Design review of a minibinder against a Clostridium AMP-dependent synthetase/ligase domain-containing protein

The target was an AMP-dependent synthetase/ligase domain-containing protein from an unclassified Clostridium.

Target sequence, possibly a single domain: MLDDFMRRVTYGELKQRIIDVGRHLSVRQLVVIEMGNNIESVVFYLGCLFKGTVAILVHENLSEFELSEYIEKFQPEYLFLLI

Starting binder sequence: DEDEDDEEISREKIRTMKKLARAVIKANVKLLQAALKGGSPEEVERAARILFPAQLRLAEYLSDNELKEKILQMLKHNQEFFEYFIEEVRWRRQ

Co-folded model of the target and the binder:
């Protein structure tokens, strides 16, 4: 909430961020994303979609035990975790 | 760059994009739970049929046509691959 209030985003900036996320990823690469109520996680997810990376989405409120079970089962190559 | 690239995205549009993303998260989590916790094939398919429309709504909310079209193309590609991946995981649990 506050980060959206404090930051202005242009359409060109959004597009560039989405493309830039994809540069760090591979097609069909498996990624687990901790999605929160912020634009950064949405941008990362859109970058995965743009590149063709397989995104597995989890809630930011998922317990660490539940998250570790998903990580163990899917063996993802990357994790996008909210700080 | 086009003239609208410099245009700021309204706070209302950002809020809507985040709301649409949350719908994608809910559908995706339900799909994963059904697939991993031994849900029936019907449960998995039902959850998958909720996920794709949610992803489509989010992608269609983008203003850039090139970006939107690429994302929509890759959503179809990822859905097919994700379905194969889920079946592989279920097979290994036997």
């Amino acid at each position: 909430m506050l980060d959206d209030f404090m930051r202005r985003v242009t359409y060109g900036e959004l597009k560039q961020r989405i493309i830039d996320v994809g540069r760090h990823l591979s097609v069909r690469q498996l990624v687990v994303i901790e999605m929160g109520n912020n634009i950064e996680s949405v941008v990362f997810y859109l970058g995965c979609l743009f590149k063709g990376t397989v995104a597995i989405l989890v809630h930011e409120n998922l317990s660490e035990f539940e998250l570790s079970e998903y990580i163990e089962k899917f063996q993802p190559e990357y994790l996008f975790l909210l700080i | 760059d086009e003239d609208e690239d410099d245009e700021e995205i309204s706070r209302e549009k950002i809020r809507t994009m985040k709301k649409l993303a949350r719908a994608v998260i809910k559908a995706n989590v339900k799909l994963l739970q059904a697939a991993l916790k031994g849900g029936s094939p019907e449960e998995v398919e039902r959850a998958a049929r909720i996920l794709f429309p949610a992803q489509l709504r989010l992608a269609e909310y983008l203003s850039d046509n090139e970006l939107k079209e690429k994302i929509l193309q890759m959503l179809k590609h990822n859905q097919e691959f994700f379905e194969y991946f889920i079946e592989e995981v279920r097979w290994r649990r036997q």

All structures and binding outcomes here were predicted by computer, and none was measured.

Variant 1. The starting binder was the first template, and Leu75Trp enlarged a helix 4 residue that rested against target Leu49. Introducing this mutation lowered the predicted affinity. The variant could not be placed on the target with confidence, so its contacts were unknown, but the indole ring may have been too large for the space leucine filled.

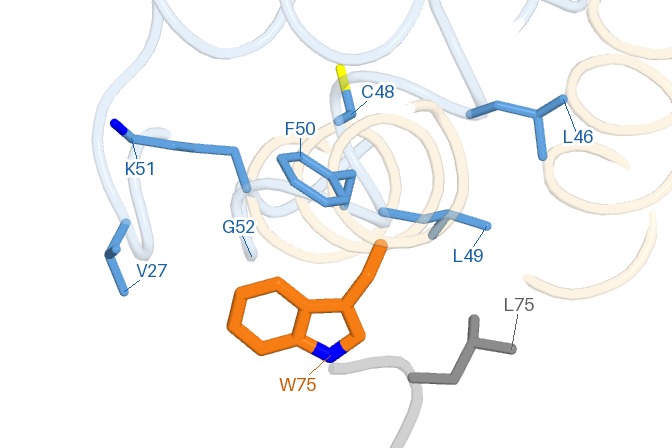
Leu75Trp laid onto the template's pose near target Leu49 and Phe50, with the old side chain gray, the new one orange and target residues blue. Each close-up shows one of several predicted models, with close polar atoms joined by dashes; the text counts only contacts that most of the models share.

Variant 2. Binder Gln55, in helix 3, formed a hydrogen bond with target Tyr45. The binder was modified through Gln55Gly, and its predicted affinity fell. No reliable pose emerged. Glycine has no side chain to reach the tyrosine and tends to destabilize helices, and either effect could have contributed.

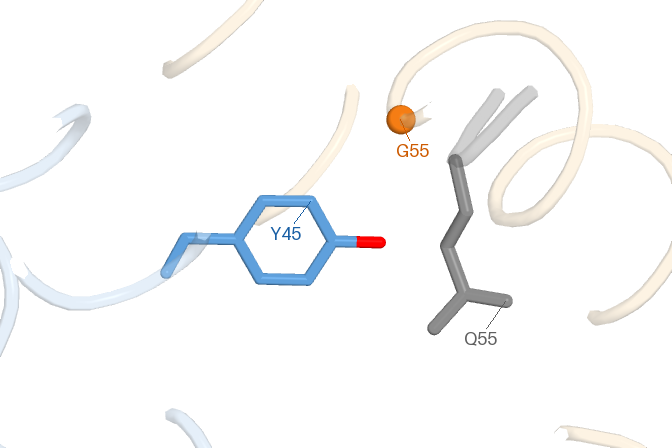
Gln55Gly beside target Tyr45.

Variant 3. Asp5Leu changed a helix 1 residue that touched target Gly12 and hydrogen-bonded through its backbone to target Thr10 and Gly12. The mutation was predicted to be about neutral for binding and was not kept. Leucine retained the Gly12 contacts, while the Thr10 bond disappeared, as did one from binder Arg11 to the backbone of target Phe5. A position working mainly through its backbone may be fairly indifferent to its side chain.

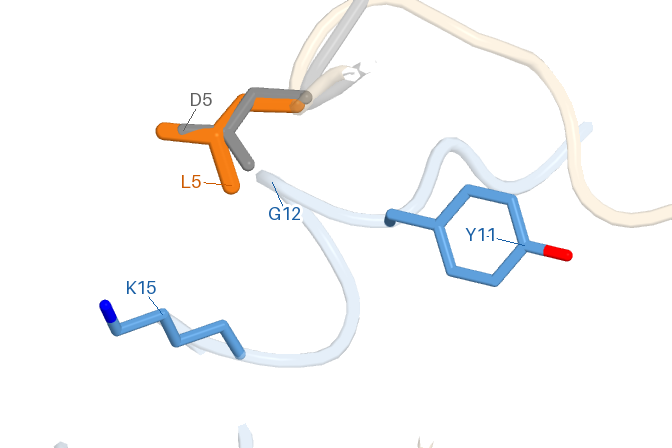
Asp5Leu near target Tyr11, Gly12 and Lys15.

Variant 4. Arg11Pro and Leu32Met were made together in helix 2, where the arginine bonded to the backbone of target Phe5 and the leucine lay against target Ile56 and Phe74. Predicted binding was far stronger than for the template, and this variant replaced it. Pro11 made no lasting target contact, and Met32 kept both of leucine's partners. Binder Asn28 and Arg92 gained hydrogen bonds to the backbones of target Ala55 and Lys73, respectively, and binder Lys18 moved its salt bridge from target Asp4 to Asp3. Proline may have suited the start of the helix, or flexible methionine may have eased the fit, but neither was tested alone.

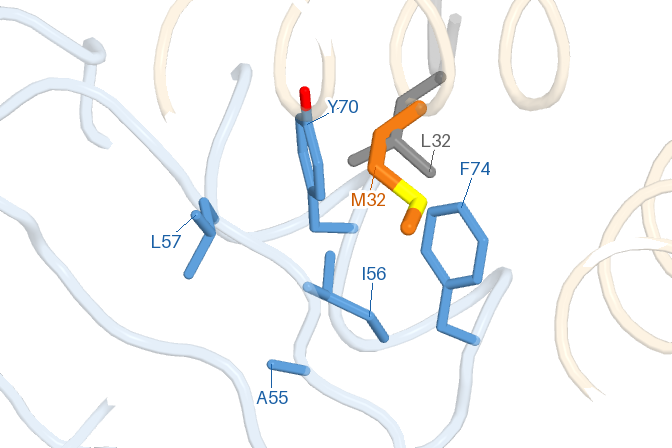
Leu32Met among target Ile56, Tyr70 and Phe74.

Variant 5. Leu36Phe altered a helix 2 residue nestled against target Glu69, Tyr70, Lys73 and Phe74. Introducing it sharply lowered the computed affinity. Phenylalanine kept all those partners except Glu69, but contacts farther along the helix vanished, including binder Val29 with target His59 and binder Lys18 with target Asp3. The rigid ring may have nudged the whole helix out of position.

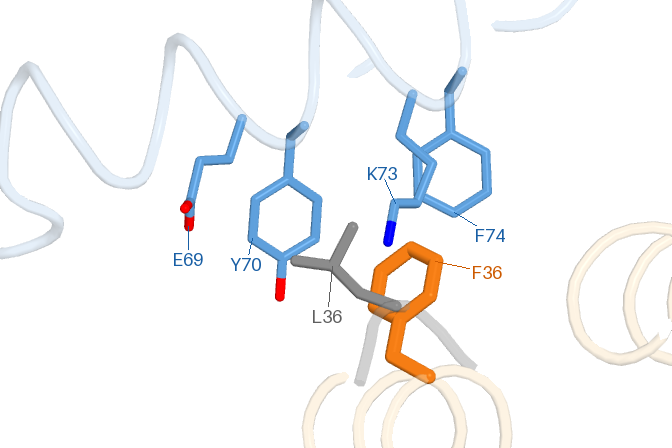
Leu36Phe with target Glu69, Tyr70, Lys73 and Phe74.

Variant 6. In helix 4, binder Leu75 grazed target Leu49, and binder Phe82 lay on target Val54. With the binder modified through Leu75Val and Phe82His, its expected affinity fell. Val75 settled against Leu49, but His82 had no stable partner, and binder Arg92 lost its bond to target Lys73. Losing the nonpolar cover over Val54 was a plausible cause, although the two mutations could not be separated.

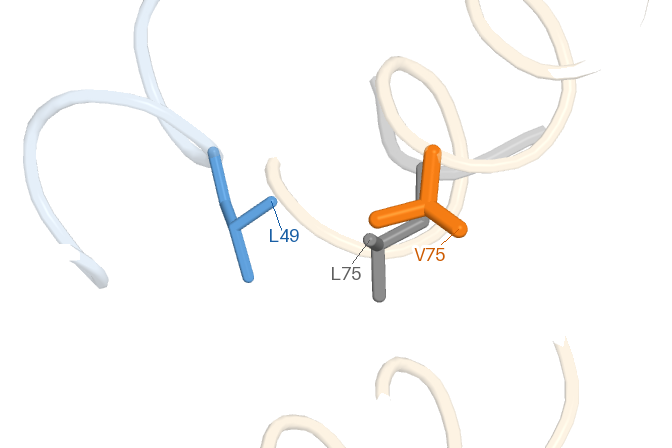
Leu75Val next to target Leu49.

Variant 7. Leu36Val shortened the helix 2 side chain that spanned target Glu69, Tyr70, Lys73 and Phe74. It was a predicted loss for binding. Valine reached only Lys73 and Phe74. Since the larger phenylalanine had also fared poorly, this site seemed to need leucine's size and shape as well as its nonpolar character.

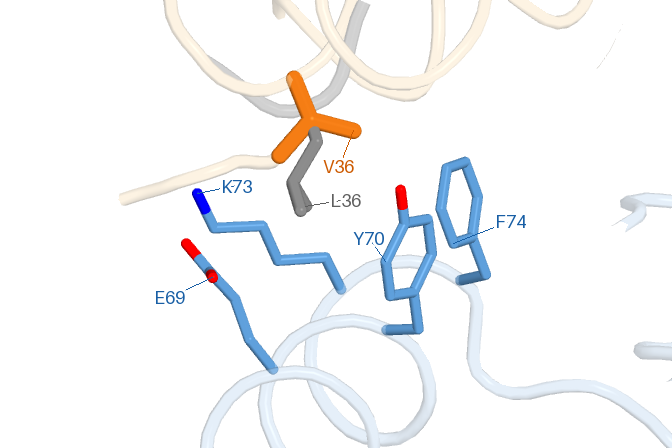
Leu36Val facing target Glu69, Tyr70, Lys73 and Phe74.

Variant 8. Arg22Leu replaced a helix 2 arginine that hydrogen-bonded to target Asn37. Modelled binding was far weaker than for the template. Leucine found no consistent contact, and binder Val29 came away from target His59. The site probably favored a long hydrogen-bond donor, and the positive charge may also have mattered.

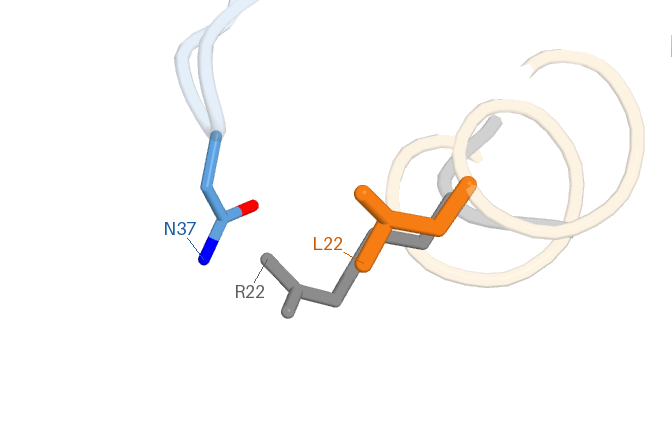
Arg22Leu near target Asn37.

Variant 9. Asp6Tyr changed a helix 1 residue that brushed target Thr10, and Met32Gln changed the helix 2 residue lying on target Ile56 and Phe74. Introducing the pair lowered the predicted affinity. Tyr6 remained peripheral. Gln32 kept Ile56, left Phe74, and hydrogen-bonded to target Tyr70 and the backbone of target Leu57, while binder Lys18, Arg22 and Arg92 each lost a polar link to the target. The new bonds may not have repaid those losses, though either mutation could have been responsible.

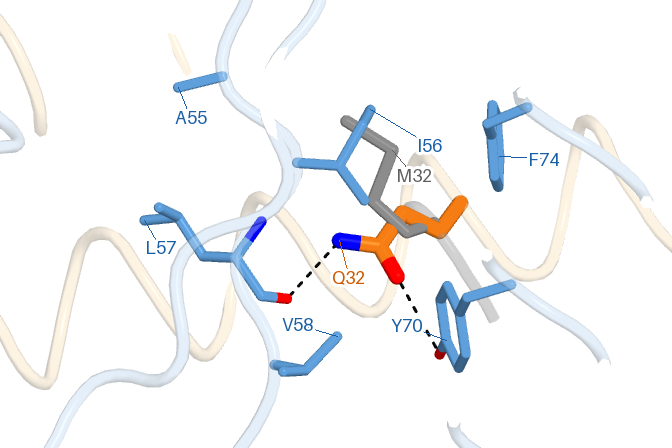
Met32Gln among target Ile56, Leu57, Tyr70 and Phe74.

Variant 10. Binder Glu8, in the loop before helix 2, skimmed target Val9, Thr10 and Tyr11, while binder Arg22 bonded to target Asn37. The binder was modified through Glu8Arg and Arg22Glu, and its computed affinity fell steeply. The new arginine made only glancing contacts from target Arg7 to Tyr11, Glu22 held no partner, and binder Ala21 and Val29 lost their packing. Removing Arg22 had already been costly alone, and a positive charge near target Arg7 and Arg8 may have added repulsion.

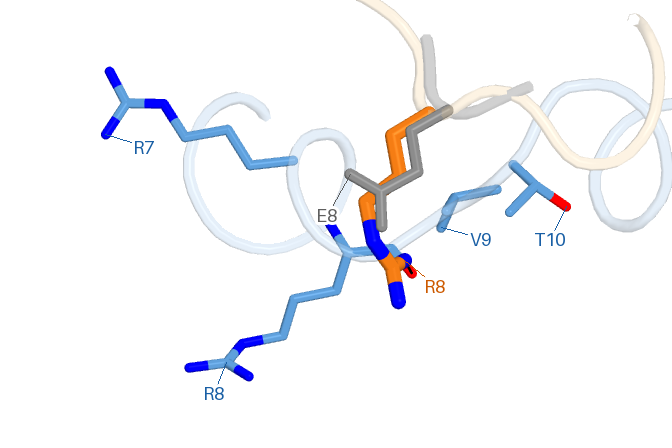
Glu8Arg beside target Arg7, Arg8, Val9 and Thr10.

Variant 11. Glu8Lys alone reversed the charge of that loop residue, which lightly touched target Val9 to Tyr11. It was a large predicted loss for binding. The lysine lay against target Arg8, and binder Arg92 lost its bond to target Lys73. Repulsion between like charges was the likely reason, suggesting that even a residue with little direct contact can matter electrostatically.

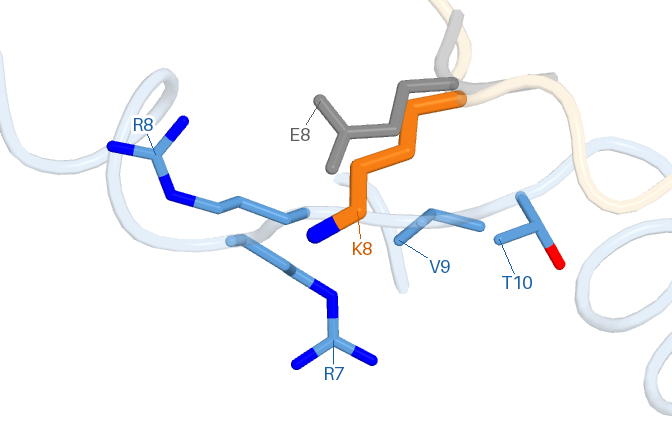
Glu8Lys beside target Arg7, Arg8, Val9 and Thr10.

Variant 12. Leu62Ile changed a residue in the loop after helix 3 that met target Leu46, and Val89Ser changed a helix 4 residue that met target Phe74. Predicted binding was much weaker than for the template. The pose was too uncertain for contacts to explain this. One mutation reshaped a nonpolar side chain and the other made one polar, so either could have disturbed packing.

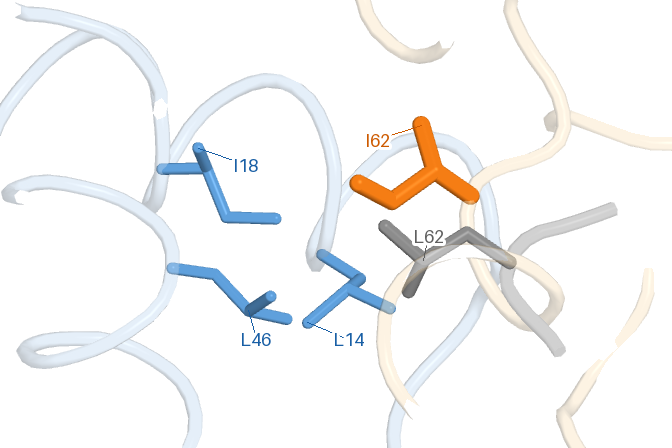
Leu62Ile with target Leu14, Ile18 and Leu46.

Variant 13. Met17Leu replaced a helix 2 methionine that leaned on target Leu14. Introducing it raised the predicted affinity, and the variant became the template. Leu17 only grazed Leu14, and binder Lys18 and Arg92 lost their links to target Asp3 and Lys73, so the contacts did not explain the gain. The less flexible leucine may have steadied the binder itself.

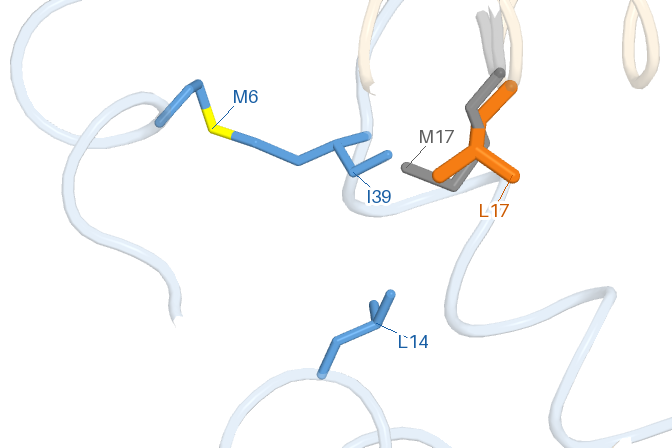
Met17Leu near target Met6, Leu14 and Ile39.

Variant 14. Binder Glu7, in the first loop, touched target Tyr11 and shared a backbone hydrogen bond with it, while binder Phe85, in helix 4, covered target Leu30, Ile56 and Phe74. The binder was modified through Glu7Lys and Phe85Pro, and its expected affinity dropped greatly. Lys7 preserved the Tyr11 contacts, but Pro85 made no persistent contact, and binder His77 and Asn78 lost hydrogen bonds to target Arg28. Proline may have both removed aromatic packing and bent the helix, although its effect was not isolated.

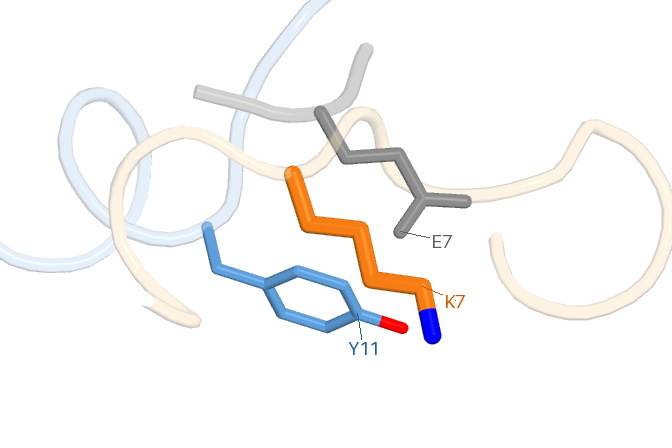
Glu7Lys alongside target Tyr11.

Variant 15. Asn28Phe replaced a helix 2 residue bonded to the backbone of target Ala55 and Leu57, and Asp64Trp replaced a loop residue salt-bridged to target Lys15. Computed binding was far weaker than for the template. Phe28 lay against target Ile56 and Leu57, and Trp64 against target Lys15, Ile18 and Ile19, but both hydrogen bonds and the salt bridge were gone. Aromatic packing apparently could not replace these polar pairings, though each mutation's share was unknown.

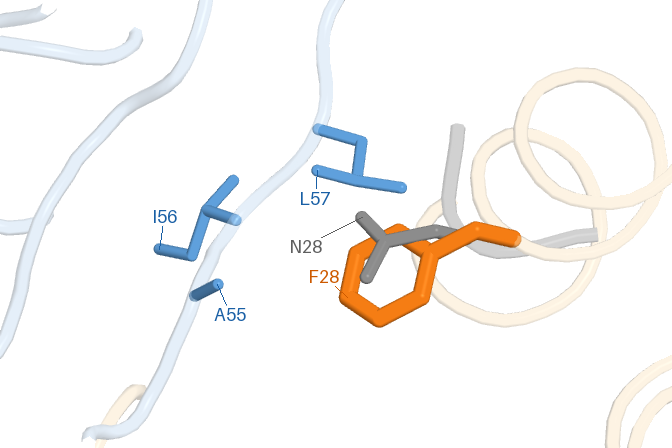
Asn28Phe along target Ala55, Ile56 and Leu57.

Variant 16. Met32Thr shortened the helix 2 residue resting on target Ile56 and Phe74. Predicted binding seemed level with the template, which was retained. Threonine kept both partners and added packing and a hydrogen bond with target Tyr70. The site thus appeared to tolerate some polarity, perhaps provided that contact with Phe74 survived, as it had not with glutamine.

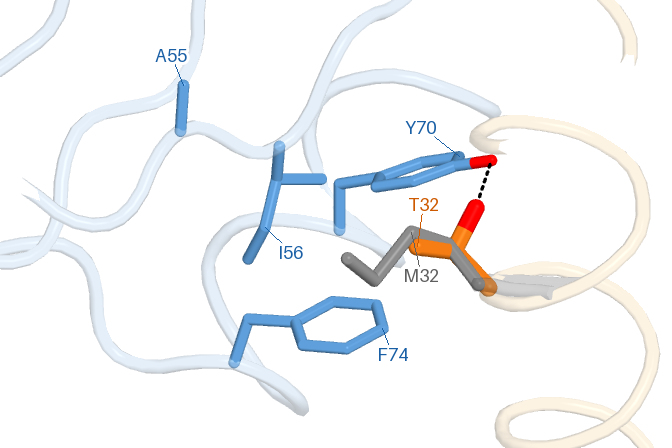
Met32Thr among target Ile56, Tyr70 and Phe74.

Variant 17. Ile25Leu altered a helix 2 residue seated against target Met35 and Leu57. Introducing it raised the modelled affinity, and the mutation was carried into the template. Leucine kept both contacts and also reached target Val58 and His59, while binder Met32 picked up target Tyr70. Moving the side-chain branch outward probably let it cover more of the target's strand.

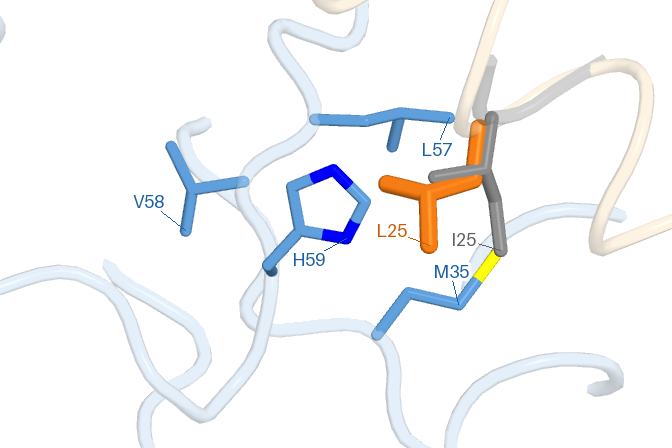
Ile25Leu with target Met35, Leu57, Val58 and His59.

Variant 18. Binder Leu36, in helix 2, met target Tyr70, Lys73 and Phe74, and binder Phe85, in helix 4, met target Leu30 and Phe74. Once the binder was modified through Leu36Val and Phe85His, its predicted affinity fell. Val36 traded target Tyr70 for Glu69, His85 merely brushed Leu30, and binder Asn28 and Gln33 lost bonds to target Ala55 and Tyr70. Valine had been unfavorable alone on an earlier template, and the more polar histidine may have thinned the packing further.

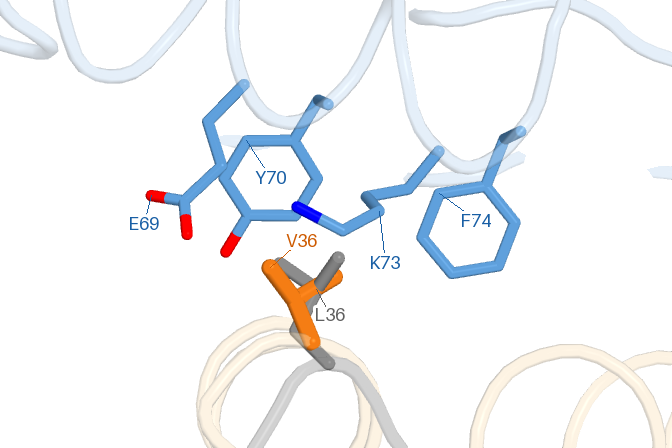
Leu36Val near target Glu69, Tyr70, Lys73 and Phe74.

Variant 19. Asn78Asp placed a charge on a helix 4 residue that hydrogen-bonded to target Arg28 and the backbone of target Gly52. It was a predicted loss for binding. Aspartate kept only a faint contact with Gly52 and formed no salt bridge with Arg28, while binder Met74 slipped off target Val27 and Lys51. The site probably needed the amide's hydrogen-bond donor, which aspartate lacks.

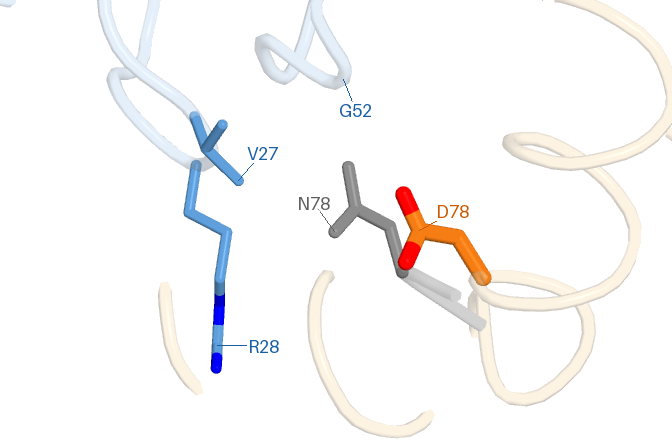
Asn78Asp near target Val27, Arg28 and Gly52.

The best design overall was variant 17, which carried Arg11Pro, Met17Leu, Ile25Leu and Leu32Met. It was predicted to bind far better than the starting binder, with a confidently modelled interface.

Final sequence: DEDEDDEEISPEKIRTLKKLARAVLKANVKLMQAALKGGSPEEVERAARILFPAQLRLAEYLSDNELKEKILQMLKHNQEFFEYFIEEVRWRRQ

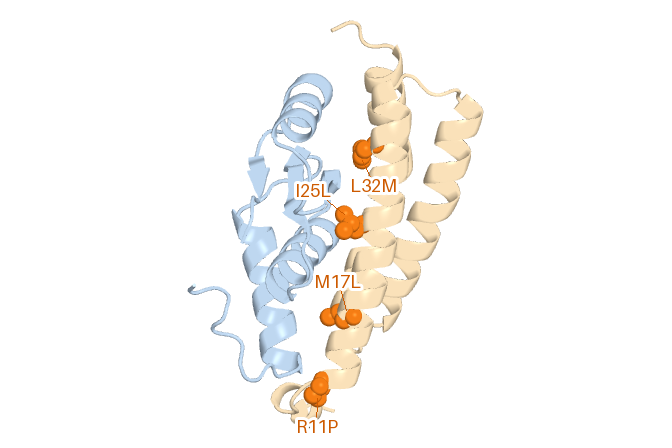
The final complex, with the target pale blue, the binder pale orange and side chains that differ from the start as orange spheres.

The predictions favored closely fitted nonpolar side chains on binder helices 2 and 4. Leucine was preferred at position 17, at 25 against target Met35 and Leu57 to His59, and at 36 against target Tyr70, Lys73 and Phe74. Position 32 accepted methionine or threonine. Binder Phe82, Phe85 and Val89 covered target Val54, Leu30 and Phe74 and, like Leu62 in the loop, seemed worth keeping, though they were changed only in double mutants.

The predictions also favored specific polar residues on the binder: Gln55 for target Tyr45, Asn78 for target Arg28 and Gly52, and Glu8, which formed a salt bridge with target Arg8 in the final model. Arginine was preferred at position 22, although its bond to target Asn37 was absent from that model. Support for binder Asn28 against the target's strand backbone and Asp64 against target Lys15 came from one paired change.

The binder changes that the predictions argued against were a positive charge at position 8, leucine or glutamate at 22, phenylalanine or valine at 36, glycine at 55, tryptophan at 75 and an acid at 78. With less certainty, they also disfavored proline within helix 4 and aromatic bulk in place of hydrogen bonds or salt bridges.